Mutations in a nanobody directed at a GIY-YIG nuclease family protein

A loop phenylalanine was the most distinctive residue of the site on the target, a GIY-YIG nuclease family protein from Planctomycetota. All structures and binding outcomes reported here were computed, and none was measured.

Target sequence: MENSGIYFITCECFGAKFVKVGRSTDVASRRRELQCGCPFELVIEYVQPVDEEEAIMQERRYRAKLRSLLQRIQQADAWQLSASENLMPRWFPFVGEIEAHVLELKNEESPESSVATDQQAMLF

Starting nanobody: QVQLQESGGGLVQAGGSLRLSCAASGNTSNINAYGWYRQAPGKEREFVAGIVAGLTNYADSVKGRFTISRDNAKNTVYLQMNSLKPEDTAVYYCAAVNSDLTGLYWGQGTQVTVSS

Computed backbone of the complex, before any changes:
């Protein structure tokens, strides 16, 4: 797994999974910093490798994307997350379209169908 | 500082019902997640039910029988326990966590005993 770029870290709190999006040049170290004050195990779900300048913009894009997906989940379930929209600031529920989006990113980076690409790289 | 106070435990016949309450007091403005755990004698504490940002979750052993709910105006979370079984006998603990995931608070526990 890559250690620099945009990270997606998950945790499980009272039976619900949540995901946090951020950027770091040392994601393993960042996870340890976050874990220090957190009573729940933090898991690095995915790290997208990007240059530091691109990482700033890409982090904002992913955060905006997750916010839009959260709104769709709330509308579909008729939720009212009043002040609780800040319940987990910078954490998103890891369910539905949010979970699917993150897992899709993860699968695109390491697809089972890359065998032909790997063989081509090995021949060069 | 957050204090959690459970109530509503007791002795009940199998097939019966109980409603547990957990009242939160102190600096509760940053408490938006609650859970219920239980511990039977000689066993480890296990997850029962949780409510986080309106999302509810249950252990498989209690799905369909237990319901967690929250009254924000009273800073109180409830566990409605129906169709109780002797296996549900345990001390039930309320737990709460800060919104930034940096604190975990526990109540003192309330005993639930289900007789066969």
């Amino acid at each position: 797994m890559e250690n620099s770029g945009i990270y997606f870290i998950t945790c499980e709190c009272f039976g619900a999974k949540f995901v946090k999006v951020g950027r770091s040049t040392d994601v393993a170290s960042r996870r340890r910093e976050l874990q220090c004050g957190c009573p729940f195990e933090l898991v690095i779900e995915y790290v997208q490798p990007v240059d530091e300048e691109e990482a700033i913009m890409q982090e904002r894009r992913y955060r905006a994307k997750l916010r839009s997906l959260l709104q769709r989940i709330q509308q579909a379930d008729a939720w009212q997350l009043s002040a609780s929209e800040n319940l987990m600031p910078r954490w998103f529920p890891f369910v539905g379209e949010i979970e699917a989006h993150v897992l899709e990113l993860k699968n695109e980076e390491s697809p089972e169908s890359s065998v032909a690409t790997d063989q081509q790289a090995m021949l060069f | 500082q957050v204090q959690l106070q459970e109530s509503g435990g007791g002795l009940v016949q199998a097939g019966g019902s109980l409603r547990l309450s957990c009242a939160a007091s102190g600096n509760t403005s940053n408490i938006n997640a609650y859970g219920w755990y239980r511990q039977a004698p000689g066993k480890e504490r296990e997850f029962v039910a949780g409510i986080v940002a309106g999302l509810t979750n249950y252990a498989d052993s209690v799905k369909g029988r237990f319901t967690i709910s929250r009254d924000n105006a009273k800073n109180t979370v409830y566990l409605q326990m129906n169709s109780l079984k002797p296996e549900d006998t345990a001390v039930y603990y309320c737990a709460a966590v800060n919104s930034d995931l940096t604190g975990l608070y526990w109540g003192q526990g309330t005993q639930v005993t289900v007789s066969s």

Numbering runs sequentially along each chain and follows no antibody scheme. The phenylalanine, target F14, initially touched the binder's framework and all three binding loops (CDR1, CDR2 and CDR3). Each round mutated the parent sequence, the best design up to that point, and was compared with it.

1. Predicted engagement of the target by the A95E+D100Q+L101P variant waned sharply, and no reliable bound structure emerged. In CDR3, A95 had rested against target F14, D100 had grazed target L87, and L101 had contacted target C13, M88 and W91. A charge beside the aromatic ring or a proline constraining the loop could each have been responsible.

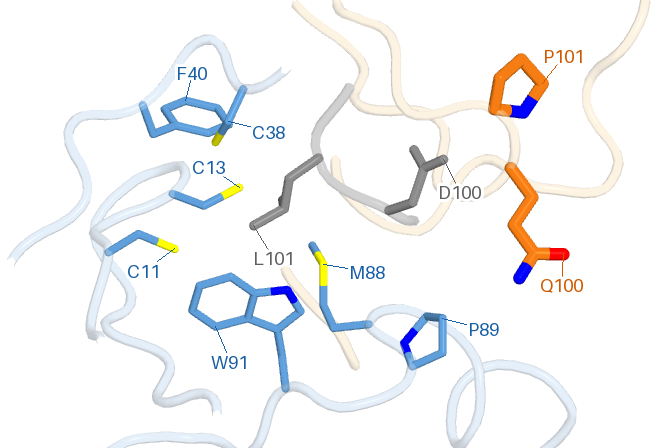
L101P and D100Q are overlaid on the parent pose near target C13, M88 and W91, with old side chains gray, new ones orange and target residues blue. The close-ups each come from a single predicted structure, whose polar contacts are dashed; the discussion ignores those that don't recur across predictions.

2. A33G+L101F was a predicted improvement. F101 kept the leucine's contacts with target C13, M88 and W91 and added target C11, F18 and F40, suggesting that the larger ring filled this hydrophobic pocket more completely. In CDR1, G33 only brushed target F14, against which the alanine had packed. The two effects were not separated, and both mutations entered the parent sequence.

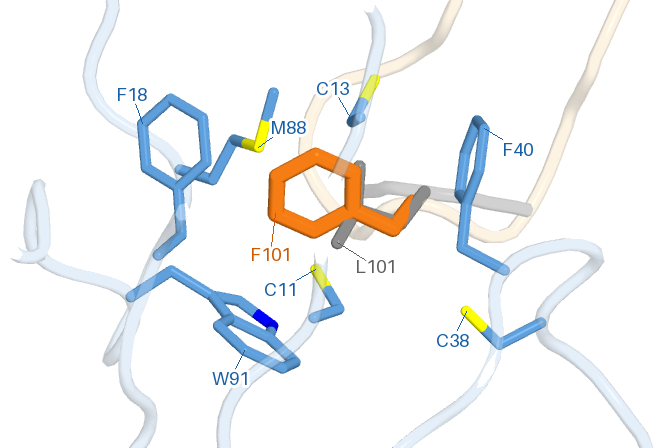
L101F is shown among target C11, C13, F18, F40, M88 and W91.

3. With G35K+S99I, binding was expected to be severely compromised, and the variant was set aside. It had no dependable pose. G35 in CDR1 had lain at the edge of target F14, while S99 in CDR3 had contacted target M88. A long, charged lysine may not have fitted where glycine stood, although the branched isoleucine could also have interfered.

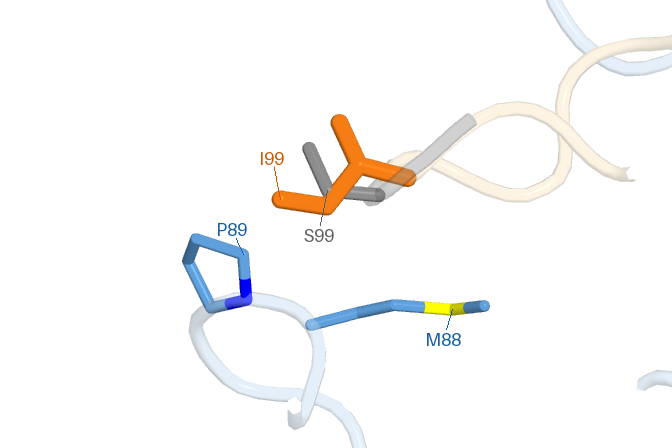
S99I is superimposed on the parent pose beside target M88 and P89.

4. A53I+L55I+V97A was predicted to stabilize binding. In CDR2, I53 retained target F18 and reached target L81, while position 55 exchanged target F18 and P93 for target A16 and W79. The smaller A97 in CDR3 released target C13 but kept target F14 and F40. Binder V52 picked up target C13 and A16, and binder N57 traded its contact with target A16 for a hydrogen bond to the backbone of target G15. CDR2 thus appeared better seated on the nonpolar surface, and all three mutations were carried forward.

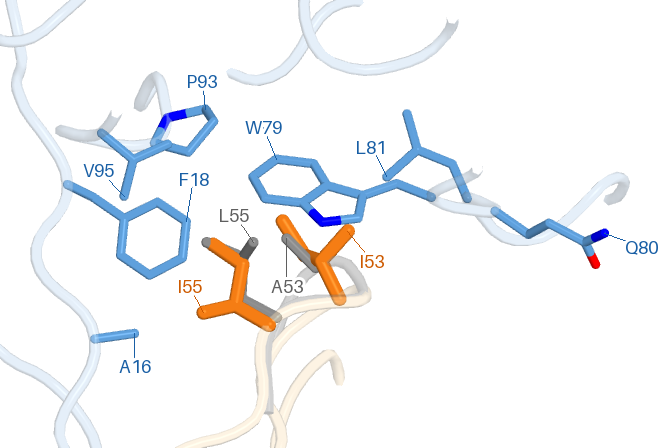
L55I and A53I are shown with target A16, F18, W79, L81 and P93.

5. Carrying G35I+T102I, the nanobody was predicted to be a much weaker binder than the parent sequence. It could not be placed on the target with confidence. T102 in CDR3 had rested on target G37, and G35 had skirted target F14. This second loss involving position 35 pointed to a lack of room there, though T102I may have contributed.

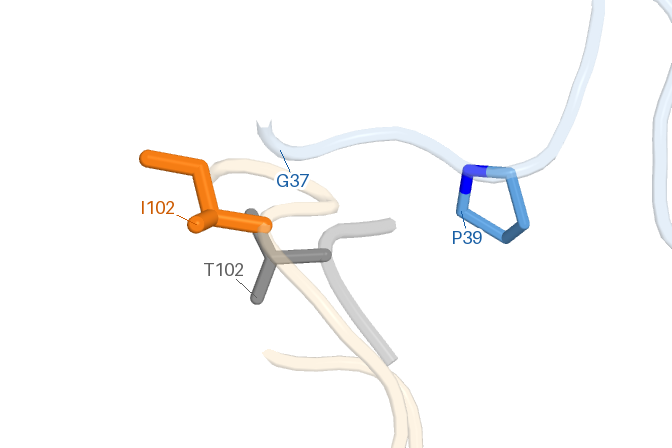
T102I is shown near target G37 and P39.

6. Modelled engagement by the I53F+N57S+G103S variant persisted essentially unchanged, and the parent sequence was kept. F53 contacted target F18 and L81 as the isoleucine had, and S57 preserved the hydrogen bond to target G15. In CDR3, S103 stayed peripheral, brushing target P39 but no longer target F40. Conserving nonpolar character at 53 and a compact polar group at 57 apparently sufficed.

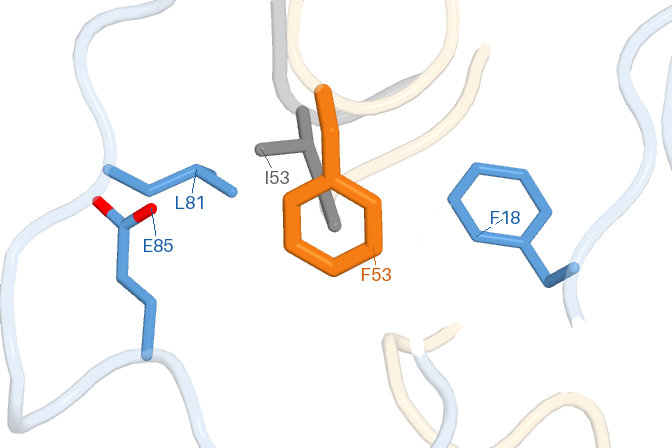
I53F is shown beside target F18, L81 and E85.

7. G35E+V52T+N57R was a major predicted impairment and yielded no trustworthy complex. V52 had lain against target C13, F14, A16 and F18, a greasy setting poorly suited to a threonine hydroxyl. Arginine was far longer than the asparagine that had bonded to target G15, and glutamate placed a charge near target F14. Any of the three could have caused the loss.

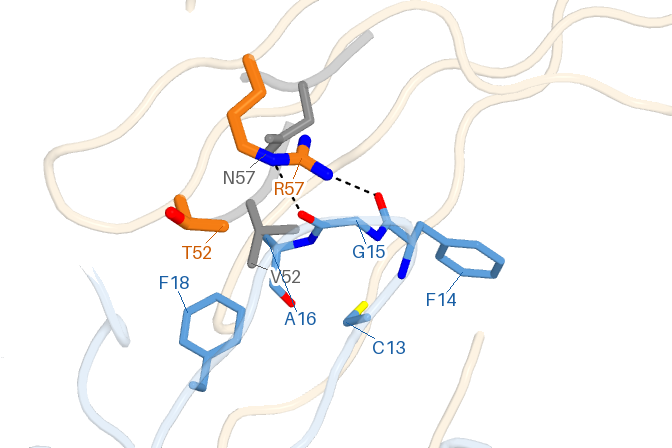
N57R and V52T are shown with target C13, F14, G15, A16 and F18.

8. G33L+G50T+I53L was expected to compromise binding heavily, and the variant's position on the target remained unresolved. G33 in CDR1 and G50 in CDR2 had both bordered target F14, so added side chains may have crowded the ring. The mutation at 53, which had touched target F18 and L81, was chemically milder but was not tested alone.

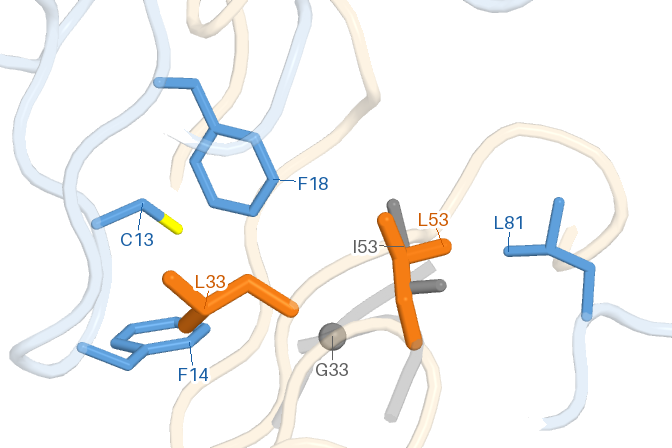
I53L and G33L are laid onto the parent pose near target C13, F14, F18 and L81.

9. The computed effect of V52F+A95V on binding was strongly destabilizing. F52 kept target C13, F14 and F18 and exchanged target A16 for target M88, while V95 still touched target F14. The contacts alone did not explain so large a decline, though extra bulk around target F14 may have strained the fit.

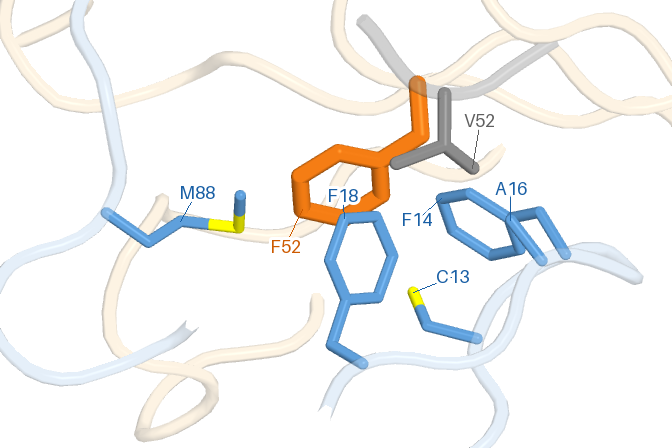
V52F is shown among target C13, F14, A16, F18 and M88.

10. With I55L+A97M, the nanobody was predicted to be a weaker binder than the parent sequence. L55 held target W79 but lost target A16, which binder N57 took up. M97 added target C13 to its contacts with target F14 and F40, while binder V52 lost target C13. The long methionine may simply have displaced a neighbor from an already occupied surface.

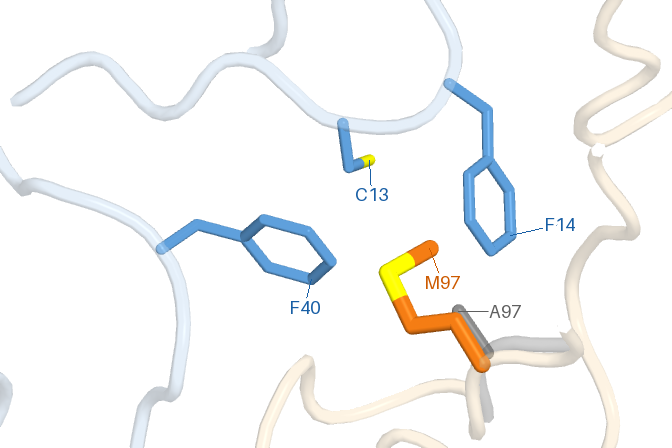
A97M is shown against target C13, F14 and F40.

11. Predicted engagement fell steeply for the Y34N+N57K+F101V variant. V101 touched only target C38 and F40, giving up target C11, C13, F18 and W91. K57 lay against target G15 and A16 without the hydrogen bond, and position 34 in CDR1 remained marginal to target F14. A new salt bridge between binder R70 and target E85 evidently did not compensate for these losses.

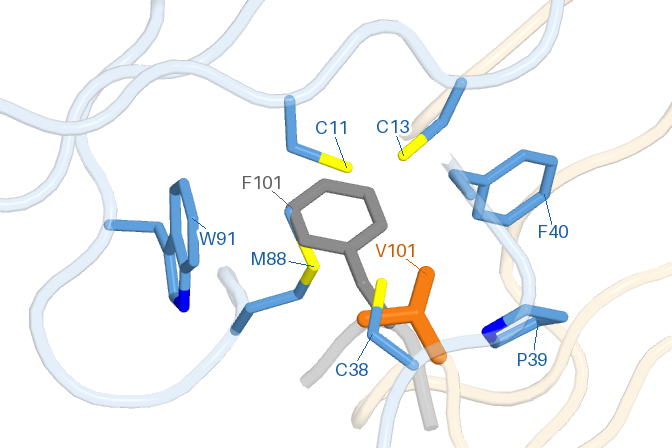
F101V is shown with target C11, C13, C38, F40, M88 and W91.

12. T28I+N57S+A97V made little predicted difference and was not retained. Position 28 in CDR1 had no stable target contact before or after, S57 again bonded to target G15, and V97 regained target C13. Gains elsewhere, including a hydrogen bond from the backbone of binder I31 to target S84, were accompanied by lost packing at binder V52 and L104. Both alanine and valine therefore seemed acceptable at 97.

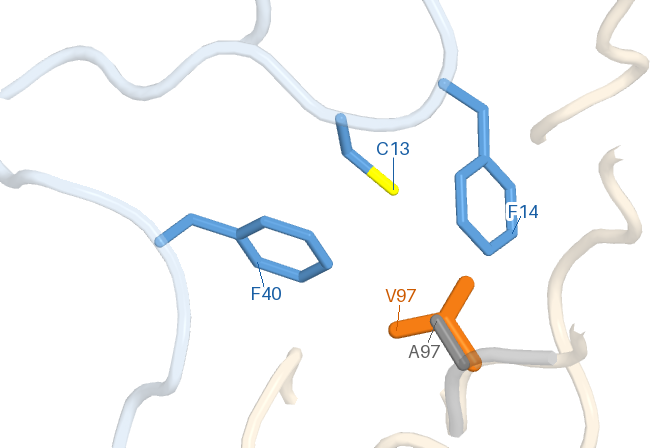
A97V is shown next to target C13, F14 and F40.

13. N32L+G103S was expected to leave binding about where it was, so the parent sequence stood. In CDR1, L32 reached target M88, whereas the asparagine had made no lasting contact. S103 again only grazed target P39, losing the glycine's light touch on target F40. The added nonpolar contact brought no evident benefit in this combination.

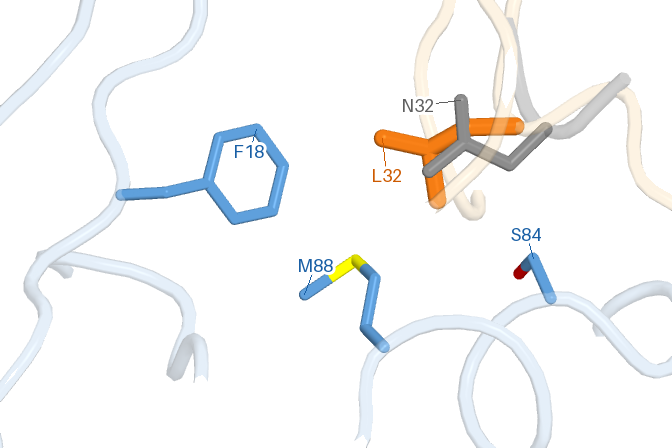
N32L is shown near target F18, S84 and M88.

14. N32L+N98G+T102E was computed to be stabilizing for binding. L32 now contacted both target L87 and M88, and binder D100 formed a backbone-to-backbone hydrogen bond with target L87. Position 98 in CDR3 stayed off the target, and E102 only skimmed target G37 and P39, where threonine had packed on target G37. Since N32L had brought no gain in round 13, the CDR3 mutations may have helped, perhaps through glycine letting the loop adjust. All three joined the parent sequence.

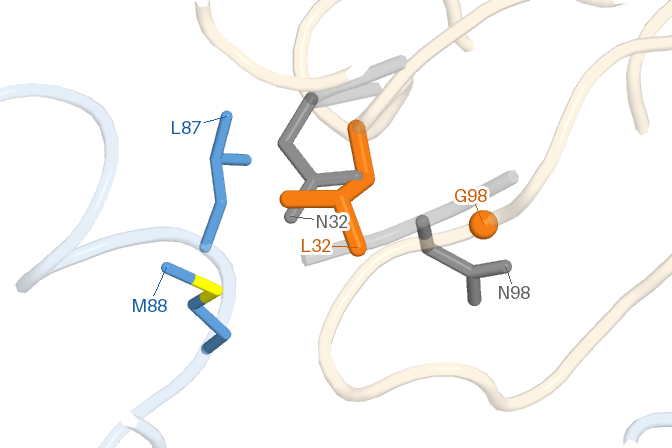
N32L and N98G are shown with target L87 and M88.

15. The S99G+F101T+L104I variant was predicted to be a far weaker binder than the parent sequence, and no credible pose was obtained. S99 had touched target L87, and L104 in CDR3 had covered target F14, P39 and F40. A small, polar threonine was unlikely to fill the pocket that F101 had occupied, consistent with round 11, although the other mutations may have added to the loss.

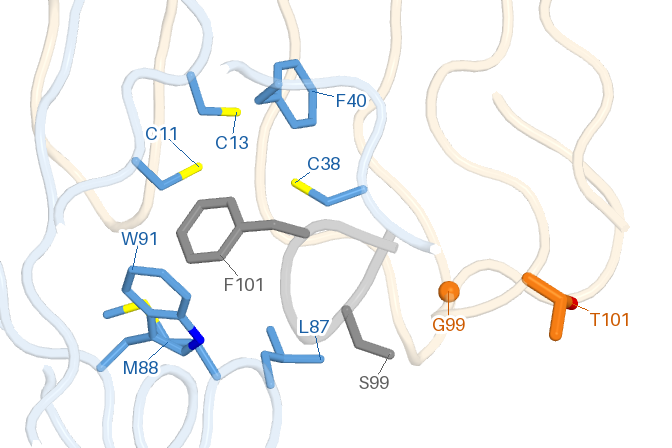
F101T and S99G are overlaid on the parent pose near target C11, C13, F40, L87, M88 and W91.

16. Modelled engagement by the I55V+E102D+L104Y variant waned markedly. V55 kept target W79 but lost target A16 and F18, D102 only brushed target G37, and Y104 had the same partners as the leucine. Binder L32 lost target M88, binder V52 lost target C13, and the hydrogen bond from binder D100 disappeared. The spread of these losses suggested a shifted fit across all three loops.

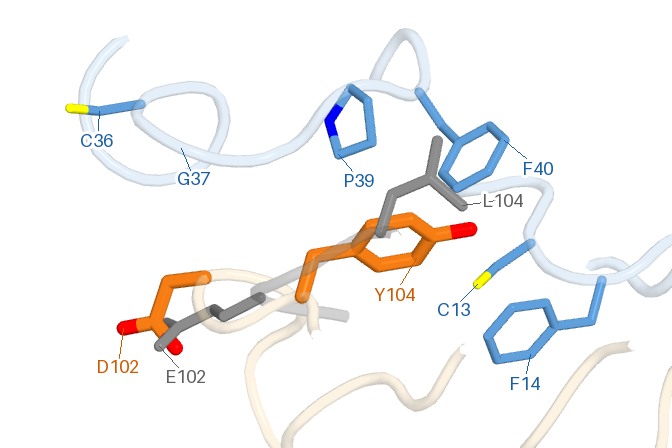
L104Y and E102D are shown with target F14, G37, P39 and F40.

The best design came from round 14 and carried N32L+A33G+A53I+L55I+V97A+N98G+L101F+T102E. It was predicted to bind far better than the starting nanobody, with a confidently modelled interface.

Final nanobody: QVQLQESGGGLVQAGGSLRLSCAASGNTSNILGYGWYRQAPGKEREFVAGIVIGITNYADSVKGRFTISRDNAKNTVYLQMNSLKPEDTAVYYCAAAGSDFEGLYWGQGTQVTVSS

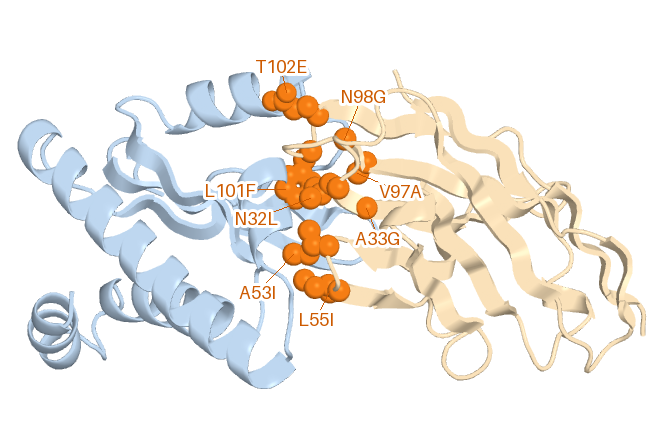
The whole final complex is shown with the target pale blue, the binder pale orange and side chains that differ from the start as orange spheres.

The predictions favored a largely hydrophobic interface with two anchors. Target F14 was enclosed by binder framework residues Y37 and F47 together with V52, A95, A97 and L104, while the aromatic ring of binder F101 occupied the pocket of target C11, C13, F18, F40, M88 and W91. Around these, the preferred binder residues were isoleucine at 55 against target A16, F18 and W79, isoleucine or phenylalanine at 53, and alanine or valine at 97. Asparagine or serine at 57 supplied the hydrogen bond to target G15. Leucine at 32, together with glycine at 98 and glutamate at 102, accompanied closer contact with target L87.

The predictions disfavored bulk or charge at binder positions 33, 35, 50 and 95 around target F14, small residues or proline at 101, long basic residues at 57, and the replacements tried for V52 and L104. Because every round combined mutations, these single-position preferences remained inferences.